# Mutating a minibinder against an Enterobacter RNase A-like protein

The target was an RNase A-like domain-containing protein from Enterobacter.

Target sequence: MRTRLTNRPTLSGSSTFYNRHIAEDAISRALKFNASYIRNWAKTARSGSKLNIDFFAGKEIGFGIESATGPIIKSHKLRVVLELQFYNNKPYYVLTAFPVLR

Starting binder sequence: NPRVYMVSFYVEFSEDATPEEVRESMRDLKRIYRRLARLVGEDLVEDLKRRYREIMRALKRLLRRARRRELQ

Co-folded model of the target and the binder:
């Protein structure tokens, strides 16, 4: 049904970690907790594939807003996006990570 | 060393946007940037600013296209 999203551009959400240290700790814990899942994905996925990891950090790690005038929303959860590279290395790398507001 | 992007902006665009609609989105983006920049730690401010500039450049290109459509 939906053929066109809006009549105008809108910014519908933005989020950030409080600081780099909190971000790095949260990402590291997310990767460690999901290590087996990531390893299996890396063995079977095609080069250039992406994997989304949602992880509840168990503490407040960041914040964001859903609209320009809306309230600040504090977050305890993050999404880490990995990308697989096949070239001479098995490792994936973190493409991006951000707090999830919902 | 590779940098993990710590900031997420979600923006929806319409190809039919008028110049005024694009300008309003640019104002909204600036407002959001200012609100986030006041709260984020000093070590992430540059990442936030870089992402803001990327999106603002995209909006400026959209604005130019929208103006051309109105002028025929």
């Amino acid at each position: 049904m939906r053929t066109r999203l809006t009549n105008r551009p809108t910014l519908s959400g933005s989020s950030t970690f409080y600081n780099r240290h909190i971000a790095e700790d949260a990402i590291s814990r997310a990767l460690k907790f999901n290590a087996s899942y990531i390893r299996n994905w890396a063995k079977t996925a095609r080069s250039g594939s992406k994997l989304n990891i949602d992880f509840f950090a168990g503490k407040e790690i960041g914040f964001g807003i859903e609209s320009a005038t809306g309230p600040i929303i504090k977050s305890h959860k993050l999404r880490v996006v990995l990308e697989l590279q096949f070239y001479n290395n098995k490792p994936y790398y973190v493409l991006t990570a951000f707090p999830v507001l919902r | 060393n590779p940098r993990v992007y710590m900031v997420s902006f979600y923006v929806e665009f319409s190809e039919d946007a008028t110049p005024e609609e694009v300008r309003e989105s640019m104002r909204d983006l600036k407002r959001i940037y200012r609100r986030l920049a006041r709260l984020v730690g000093e070590d992430l401010v540059e990442d936030l600013k870089r992402r803001y500039r990327e999106i603002m450049r995209a909006l400026k290109r959209l604005l130019r296209r929208a103006r051309r459509r109105e002028l025929q």

Every structure and every effect on binding described here came from computation, not from an experiment.

## Candidate 1: V7H and L44A

Val7, on the binder's strand, rested against target Thr16, while Leu44, in the loop between the binder's helices, touched target Phe17, Asn19 and Arg20. Changing them to histidine and alanine was expected to reduce affinity, so the starting design remained the template.

The mutant could not be placed reliably on the target, leaving its contacts unknown. Alanine may have removed useful hydrophobic bulk, but the histidine could also have contributed.

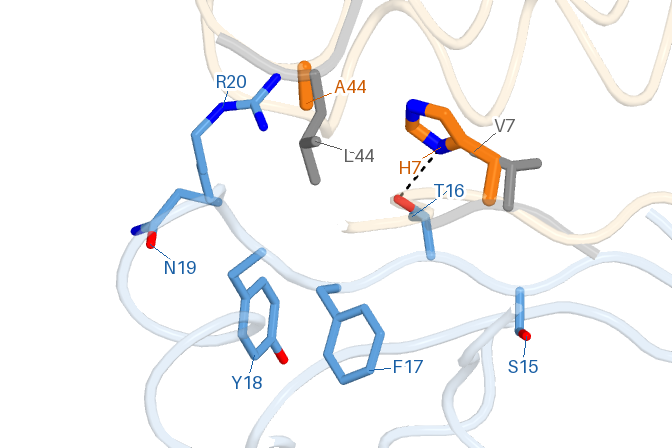
The V7H and L44A sites, with old side chains in gray, new ones in orange and target residues Ser15 through Arg20 in blue. Throughout, dashed lines are the polar contacts of just the one model drawn; the text follows the consensus of the predictions, so the two can differ.

## Candidate 2: Y10W and L29I

The binder's strand residue Tyr10 made backbone hydrogen bonds with target Ser12 and Gly13, and Leu29, in its first helix, contacted target Leu11. With tryptophan and isoleucine in their places, affinity was expected to rise, and this became the template.

Trp10 kept the bond to target Gly13 and spread over Gly13, Ser14, Ser15 and Leu101, while Ile29 met target Ser12. Nearby, binder Glu12 gained a salt bridge to target Arg4 and shifted its backbone pairing from target Thr10 to Leu11. The broader indole ring plausibly buried more surface, though neither mutation was tested alone.

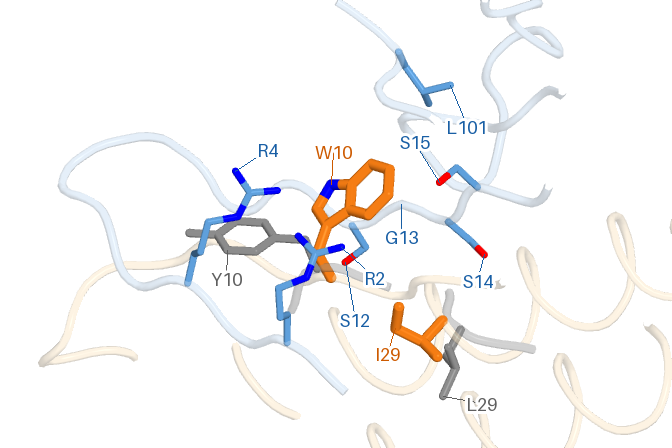
Y10W and L29I, with target residues including Ser12, Gly13, Ser14, Ser15 and Leu101.

## Candidate 3: S8H and E12T

Ser8 on the binder's strand hydrogen-bonded to target Arg2, Ser14 and Ser15 and touched Phe98. Just past the strand, Glu12 contacted target Arg4 and Thr6 and paired with the Leu11 backbone. Histidine at 8 and threonine at 12 were together expected to enhance affinity, and both were carried forward.

The new residues preserved the backbone bonds, and His8 still touched target Phe98, but their links to target Arg2, Arg4 and Thr6 disappeared. An imidazole might suit the neighboring phenyl ring better than a small hydroxyl, yet the contacts alone did not explain the gain.

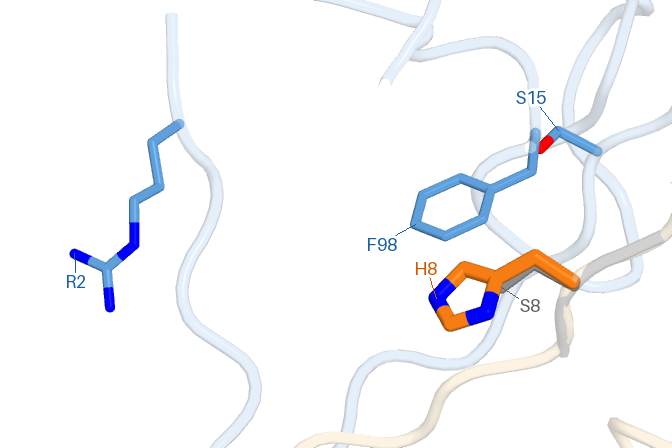
S8H beside target Arg2, Ser15 and Phe98.

## Candidate 4: L36S and D43A

In the binder's first helix, Leu36 lay against target Ser14 and Phe63. Loop residue Asp43 touched target Asn19 and hydrogen-bonded to the Arg20 backbone. Shrinking them to serine and alanine was expected to reduce affinity, and the template stayed as it was.

Ser36 only grazed the target, and Ala43 had no lasting contact. Uncovering a hydrophobic patch, losing a polar anchor, or both could account for the result.

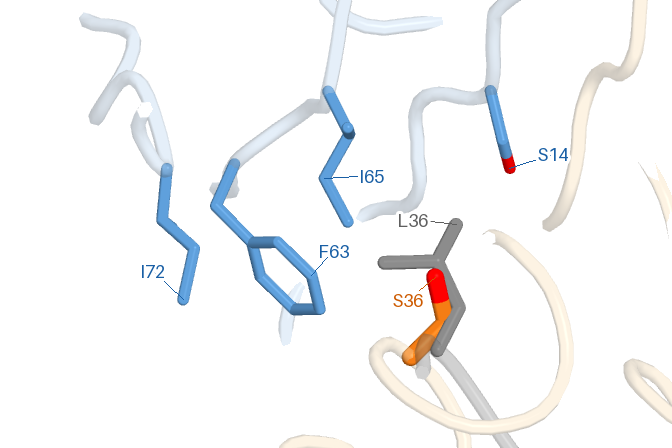
L36S with target Ser14, Phe63, Ile65 and Ile72.

## Candidate 5: F9T and D47Y

Phe9 on the binder's strand touched target Ser14, and Asp47 in its second helix formed a salt bridge with target Arg20. Substituting threonine and tyrosine left expected affinity about the same, so neither was kept.

Thr9 added a hydrogen bond to target Ser14, whereas Tyr47 gave up the salt bridge and hardly reached Arg20. A gain and a loss may have cancelled, or both may have mattered little.

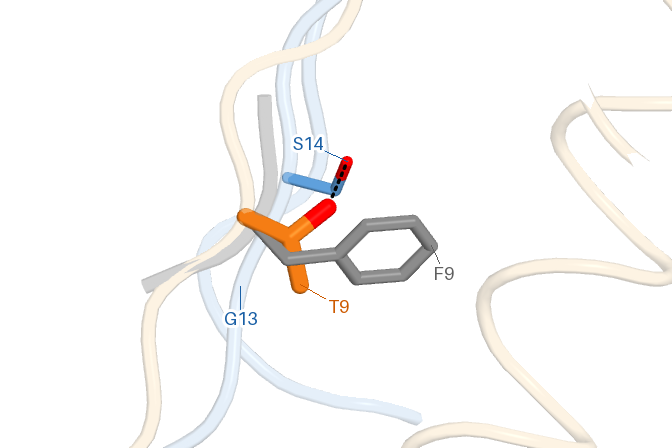
F9T next to target Gly13 and Ser14.

## Candidate 6: E21M

Glu21, in the binder's first helix, made only glancing contact with target Thr10. Methionine here was expected to leave affinity essentially unchanged and was not adopted.

Met21 was just as loosely engaged, suggesting that this position was too peripheral for the swap to count.

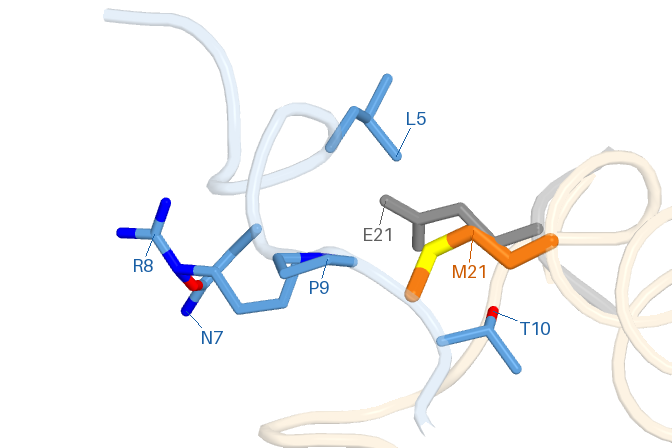
E21M near target Leu5, Asn7, Arg8, Pro9 and Thr10.

## Candidate 7: F9Y and L39I

This candidate added a hydroxyl to binder Phe9, beside target Ser14, and put isoleucine in place of Leu39, which met target Phe63 and Ile72 from the end of the first helix. Expected affinity fell, and both mutations were dropped.

The new residues kept the same partners, and binder Glu21 even gained a salt bridge to target Arg4, so the contacts offered no clear cause. One possibility is that isoleucine, branched close to the backbone, suited the helix less well.

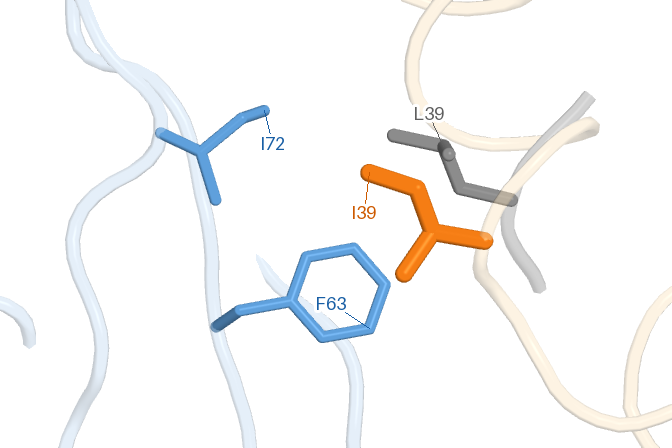
L39I facing target Phe63 and Ile72.

## Candidate 8: V11I and L39Y

Binder Val11, a strand residue touching target Ser12, became isoleucine, and Leu39, against target Phe63 and Ile72, became tyrosine. The pair was expected to reduce affinity and was set aside.

Ile11 merely brushed target Leu11 and Ser12, while Tyr39 held on to target Phe63 but lost Ile72. Both side chains grew yet made less contact, which suggests a poorer match in shape.

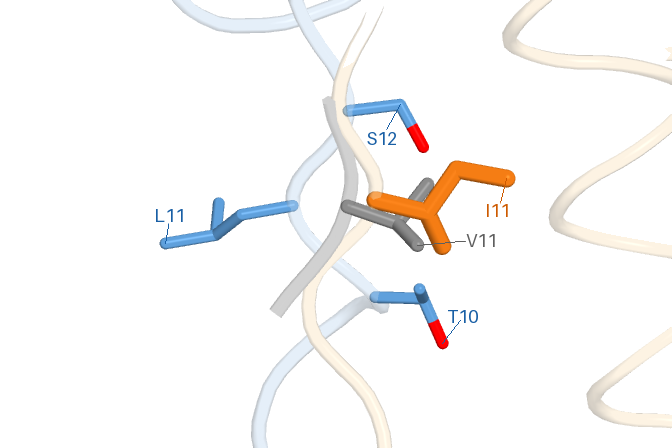
V11I alongside target Thr10, Leu11 and Ser12.

## Candidate 9: F9S and L36I

Binder Phe9 and Leu36 both bordered target Ser14, with Leu36 also reaching target Phe63. Serine at 9 and isoleucine at 36 lowered the expected affinity, leaving the template in place.

Ser9 hydrogen-bonded to target Ser14 and Ile36 retained leucine's partners, but other contacts faded, including that of binder Val40 with target Thr16. Losing the aromatic ring or changing the branching in the helix may have unsettled the local packing.

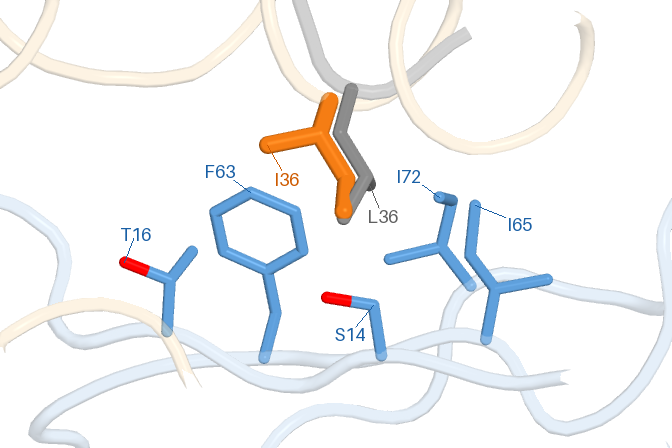
L36I among target Ser14, Thr16, Phe63, Ile65 and Ile72.

## Candidate 10: T12M and D28Q

The binder's loop residue Thr12 paired with the backbone of target Leu11. Asp28, in the first helix, formed a salt bridge with target Arg8 and touched Ala68. Replacing them with methionine and glutamine was expected to reduce affinity, so neither went forward.

Met12 kept the backbone bond, but neutral Gln28 lost the salt bridge and only skimmed target Ser12 and Ala68. Binder Tyr5 also lost its hydrogen bonds to target Thr96 and Ala97. The missing negative charge is a plausible cause, though it was not isolated.

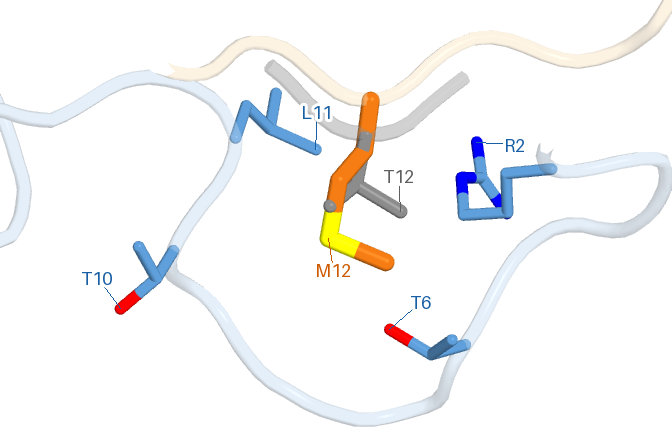
T12M with target Arg2, Thr6, Thr10 and Leu11.

## Candidate 11: R35H

From the binder's first helix, Arg35 lay along target Ile65 and hydrogen-bonded to the backbone of Ala68 and Gly70. Histidine in its place was expected to reduce affinity, and the template kept arginine.

His35 lost those interactions and touched target Ile72 instead. The short ring probably could not reach the loop carbonyls that accepted arginine's hydrogen bonds.

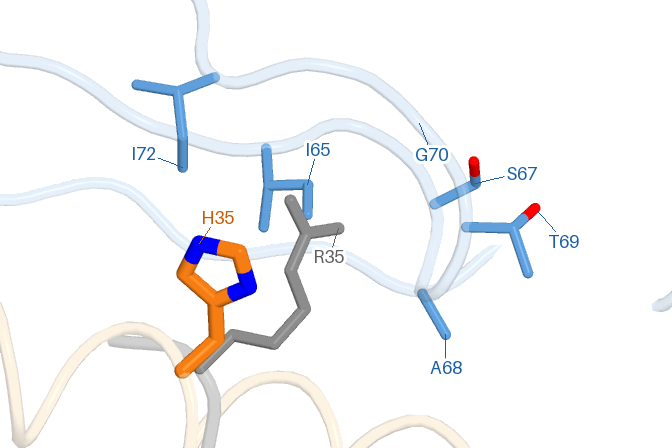
R35H by target Ile65, Ser67, Ala68, Thr69, Gly70 and Ile72.

## Candidate 12: M6Y

Met6, in the loop before the binder's strand, nestled against target Phe17, Ala23 and Ile27. A lone change to tyrosine was expected to enhance affinity, and it joined the template.

Tyr6 kept those partners, extended to target Arg20 and Glu24, hydrogen-bonded to Glu24 and paired with the Phe17 backbone. The site appears to suit a ring that covers its hydrophobic part while offering a hydroxyl to the acidic edge.

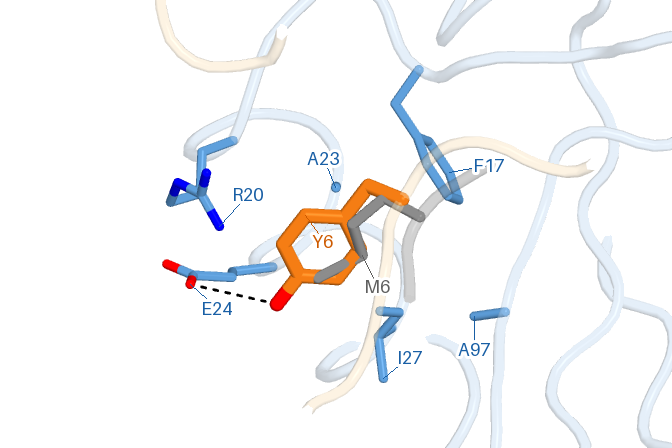
M6Y amid target Phe17, Arg20, Ala23, Glu24, Ile27 and Ala97.

## Candidate 13: D28E and L36M

In this template's first helix, Asp28 touched target Ala68, and Leu36 contacted target Ser14, Phe63 and Ile65. Lengthening them to glutamate and methionine enhanced the expected affinity, and both were retained.

Glu28 hydrogen-bonded to the backbone of target Ala68, while Met36 added target Ser15 and Thr16 to leucine's partners. Extra reach may have helped at either site, with flexible methionine filling space that serine and isoleucine had not. Their separate contributions remained unknown.

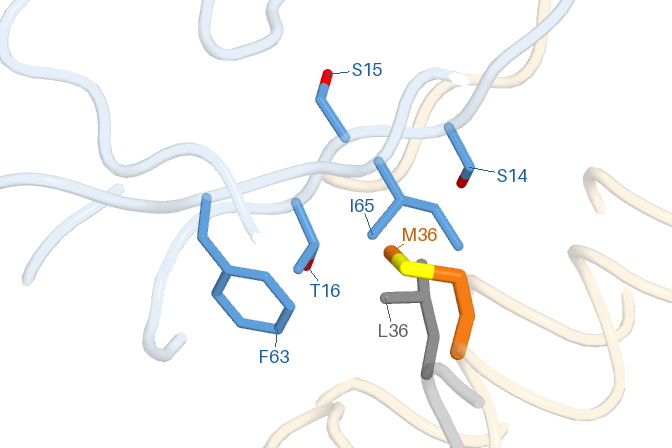
L36M with target Ser14, Ser15, Thr16, Phe63 and Ile65.

## Candidate 14: V4L and L44V

Val4, near the binder's N-terminus, sat against target Val94 and Thr96, and loop residue Leu44 touched target Asn19 and Arg20. Exchanging their side chains was expected to reduce affinity, and the exchange was discarded.

Leu4 found no new partners, Val44 was left with only faint contacts, and binder Val7 and Val40 lost touch with target Thr16. As in candidate 1, shortening residue 44 may have been costly, although a second mutation accompanied it each time.

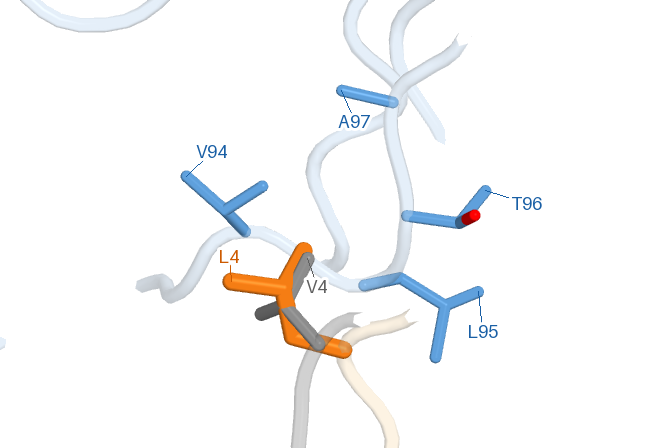
V4L beside target Val94, Leu95, Thr96 and Ala97.

## Candidate 15: T12E and L71A

Binder Thr12, paired with the backbone of target Leu11, reverted to glutamate. Leu71, in the second helix and without a stable target contact, became alanine. No appreciable change in affinity was expected, and the template stood.

Glu12 made the same backbone bond, as methionine had, so the side chain here seemed secondary. That hints that S8H mattered more in candidate 3, though the surrounding sequence had since changed.

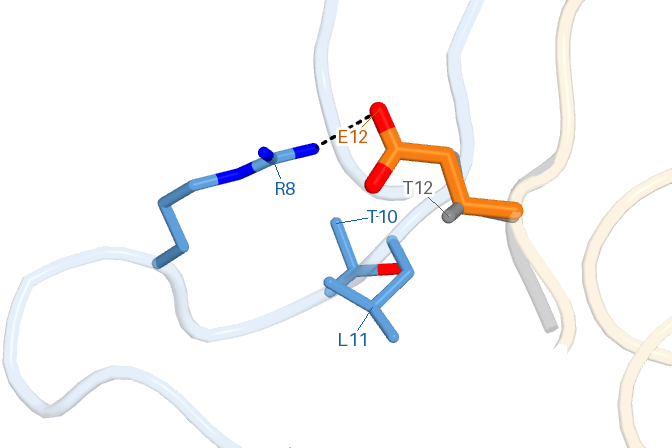
T12E near target Arg8, Thr10 and Leu11.

## Candidate 16: V7N

On the binder's strand, Val7, which leaned on target Thr16, became asparagine. Expected affinity held roughly level, and valine stayed.

Asn7 maintained that contact and added a backbone hydrogen bond with target Ala97. Binder Tyr5 and Tyr6 gained backbone bonds too, while Trp10 lost contact with target Ser15. The new bonds may only have repaid the cost of taking polar groups out of water.

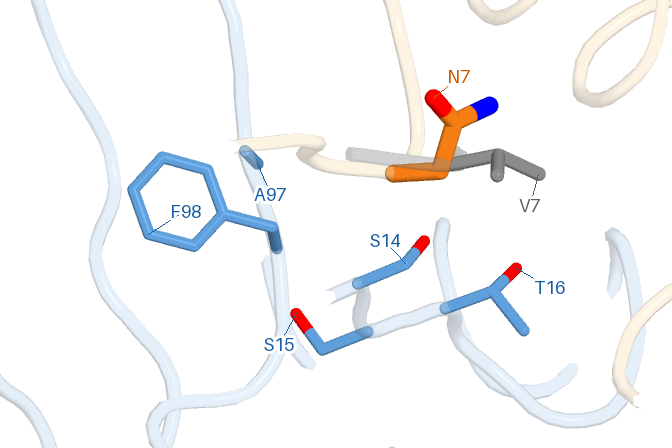
V7N with target Ser14, Ser15, Thr16, Ala97 and Phe98.

## The final design: M6Y, S8H, Y10W, E12T, D28E, L29I and L36M

Candidate 13 was the best design overall. Its interface was modelled with confidence, and its accumulated mutations were expected to enhance affinity greatly over the start.

Final binder sequence: NPRVYYVHFWVTFSEDATPEEVRESMREIKRIYRRMARLVGEDLVEDLKRRYREIMRALKRLLRRARRRELQ

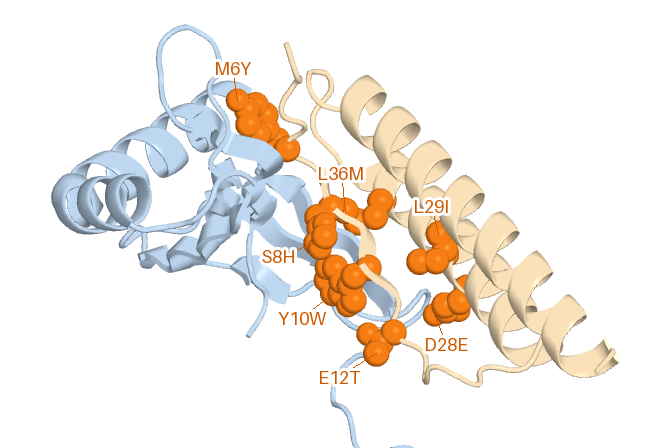
The whole final complex, with the target in pale blue, the binder in pale orange and side chains that differ from the start as orange spheres.

## What this target wants from a binder

The predictions favored a binder strand and flanking loops that paired backbone to backbone with target Leu11, Gly13, Ser15 and Phe17, with aromatic side chains along the way. The clearest case was binder Tyr6, covering target Phe17, Ala23 and Ile27 while bonding to Glu24. Trp10 near target Leu101 and His8 near target Phe98 were also favored, each as part of a double mutation.

On the binder's first helix, reach appeared to matter. Arg35 and Glu28 supplied long polar side chains for the target backbone around Ala68, while Ile32, Met36 and Leu39 covered the target's hydrophobic patch of Phe63, Ile65 and Ile72. Farther along, binder Asp43, Leu44 and Asp47 gave target Arg20 acidic partners and a nonpolar surface.

The predictions disfavored histidine at binder position 35 and, with the uncertainty of paired mutations, serine or isoleucine at 36, isoleucine or tyrosine at 39, and smaller residues at 44. An added hydrogen bond or salt bridge did not reliably raise expected affinity. The more promising pattern was a side chain that kept its hydrophobic partners while reaching new target surface.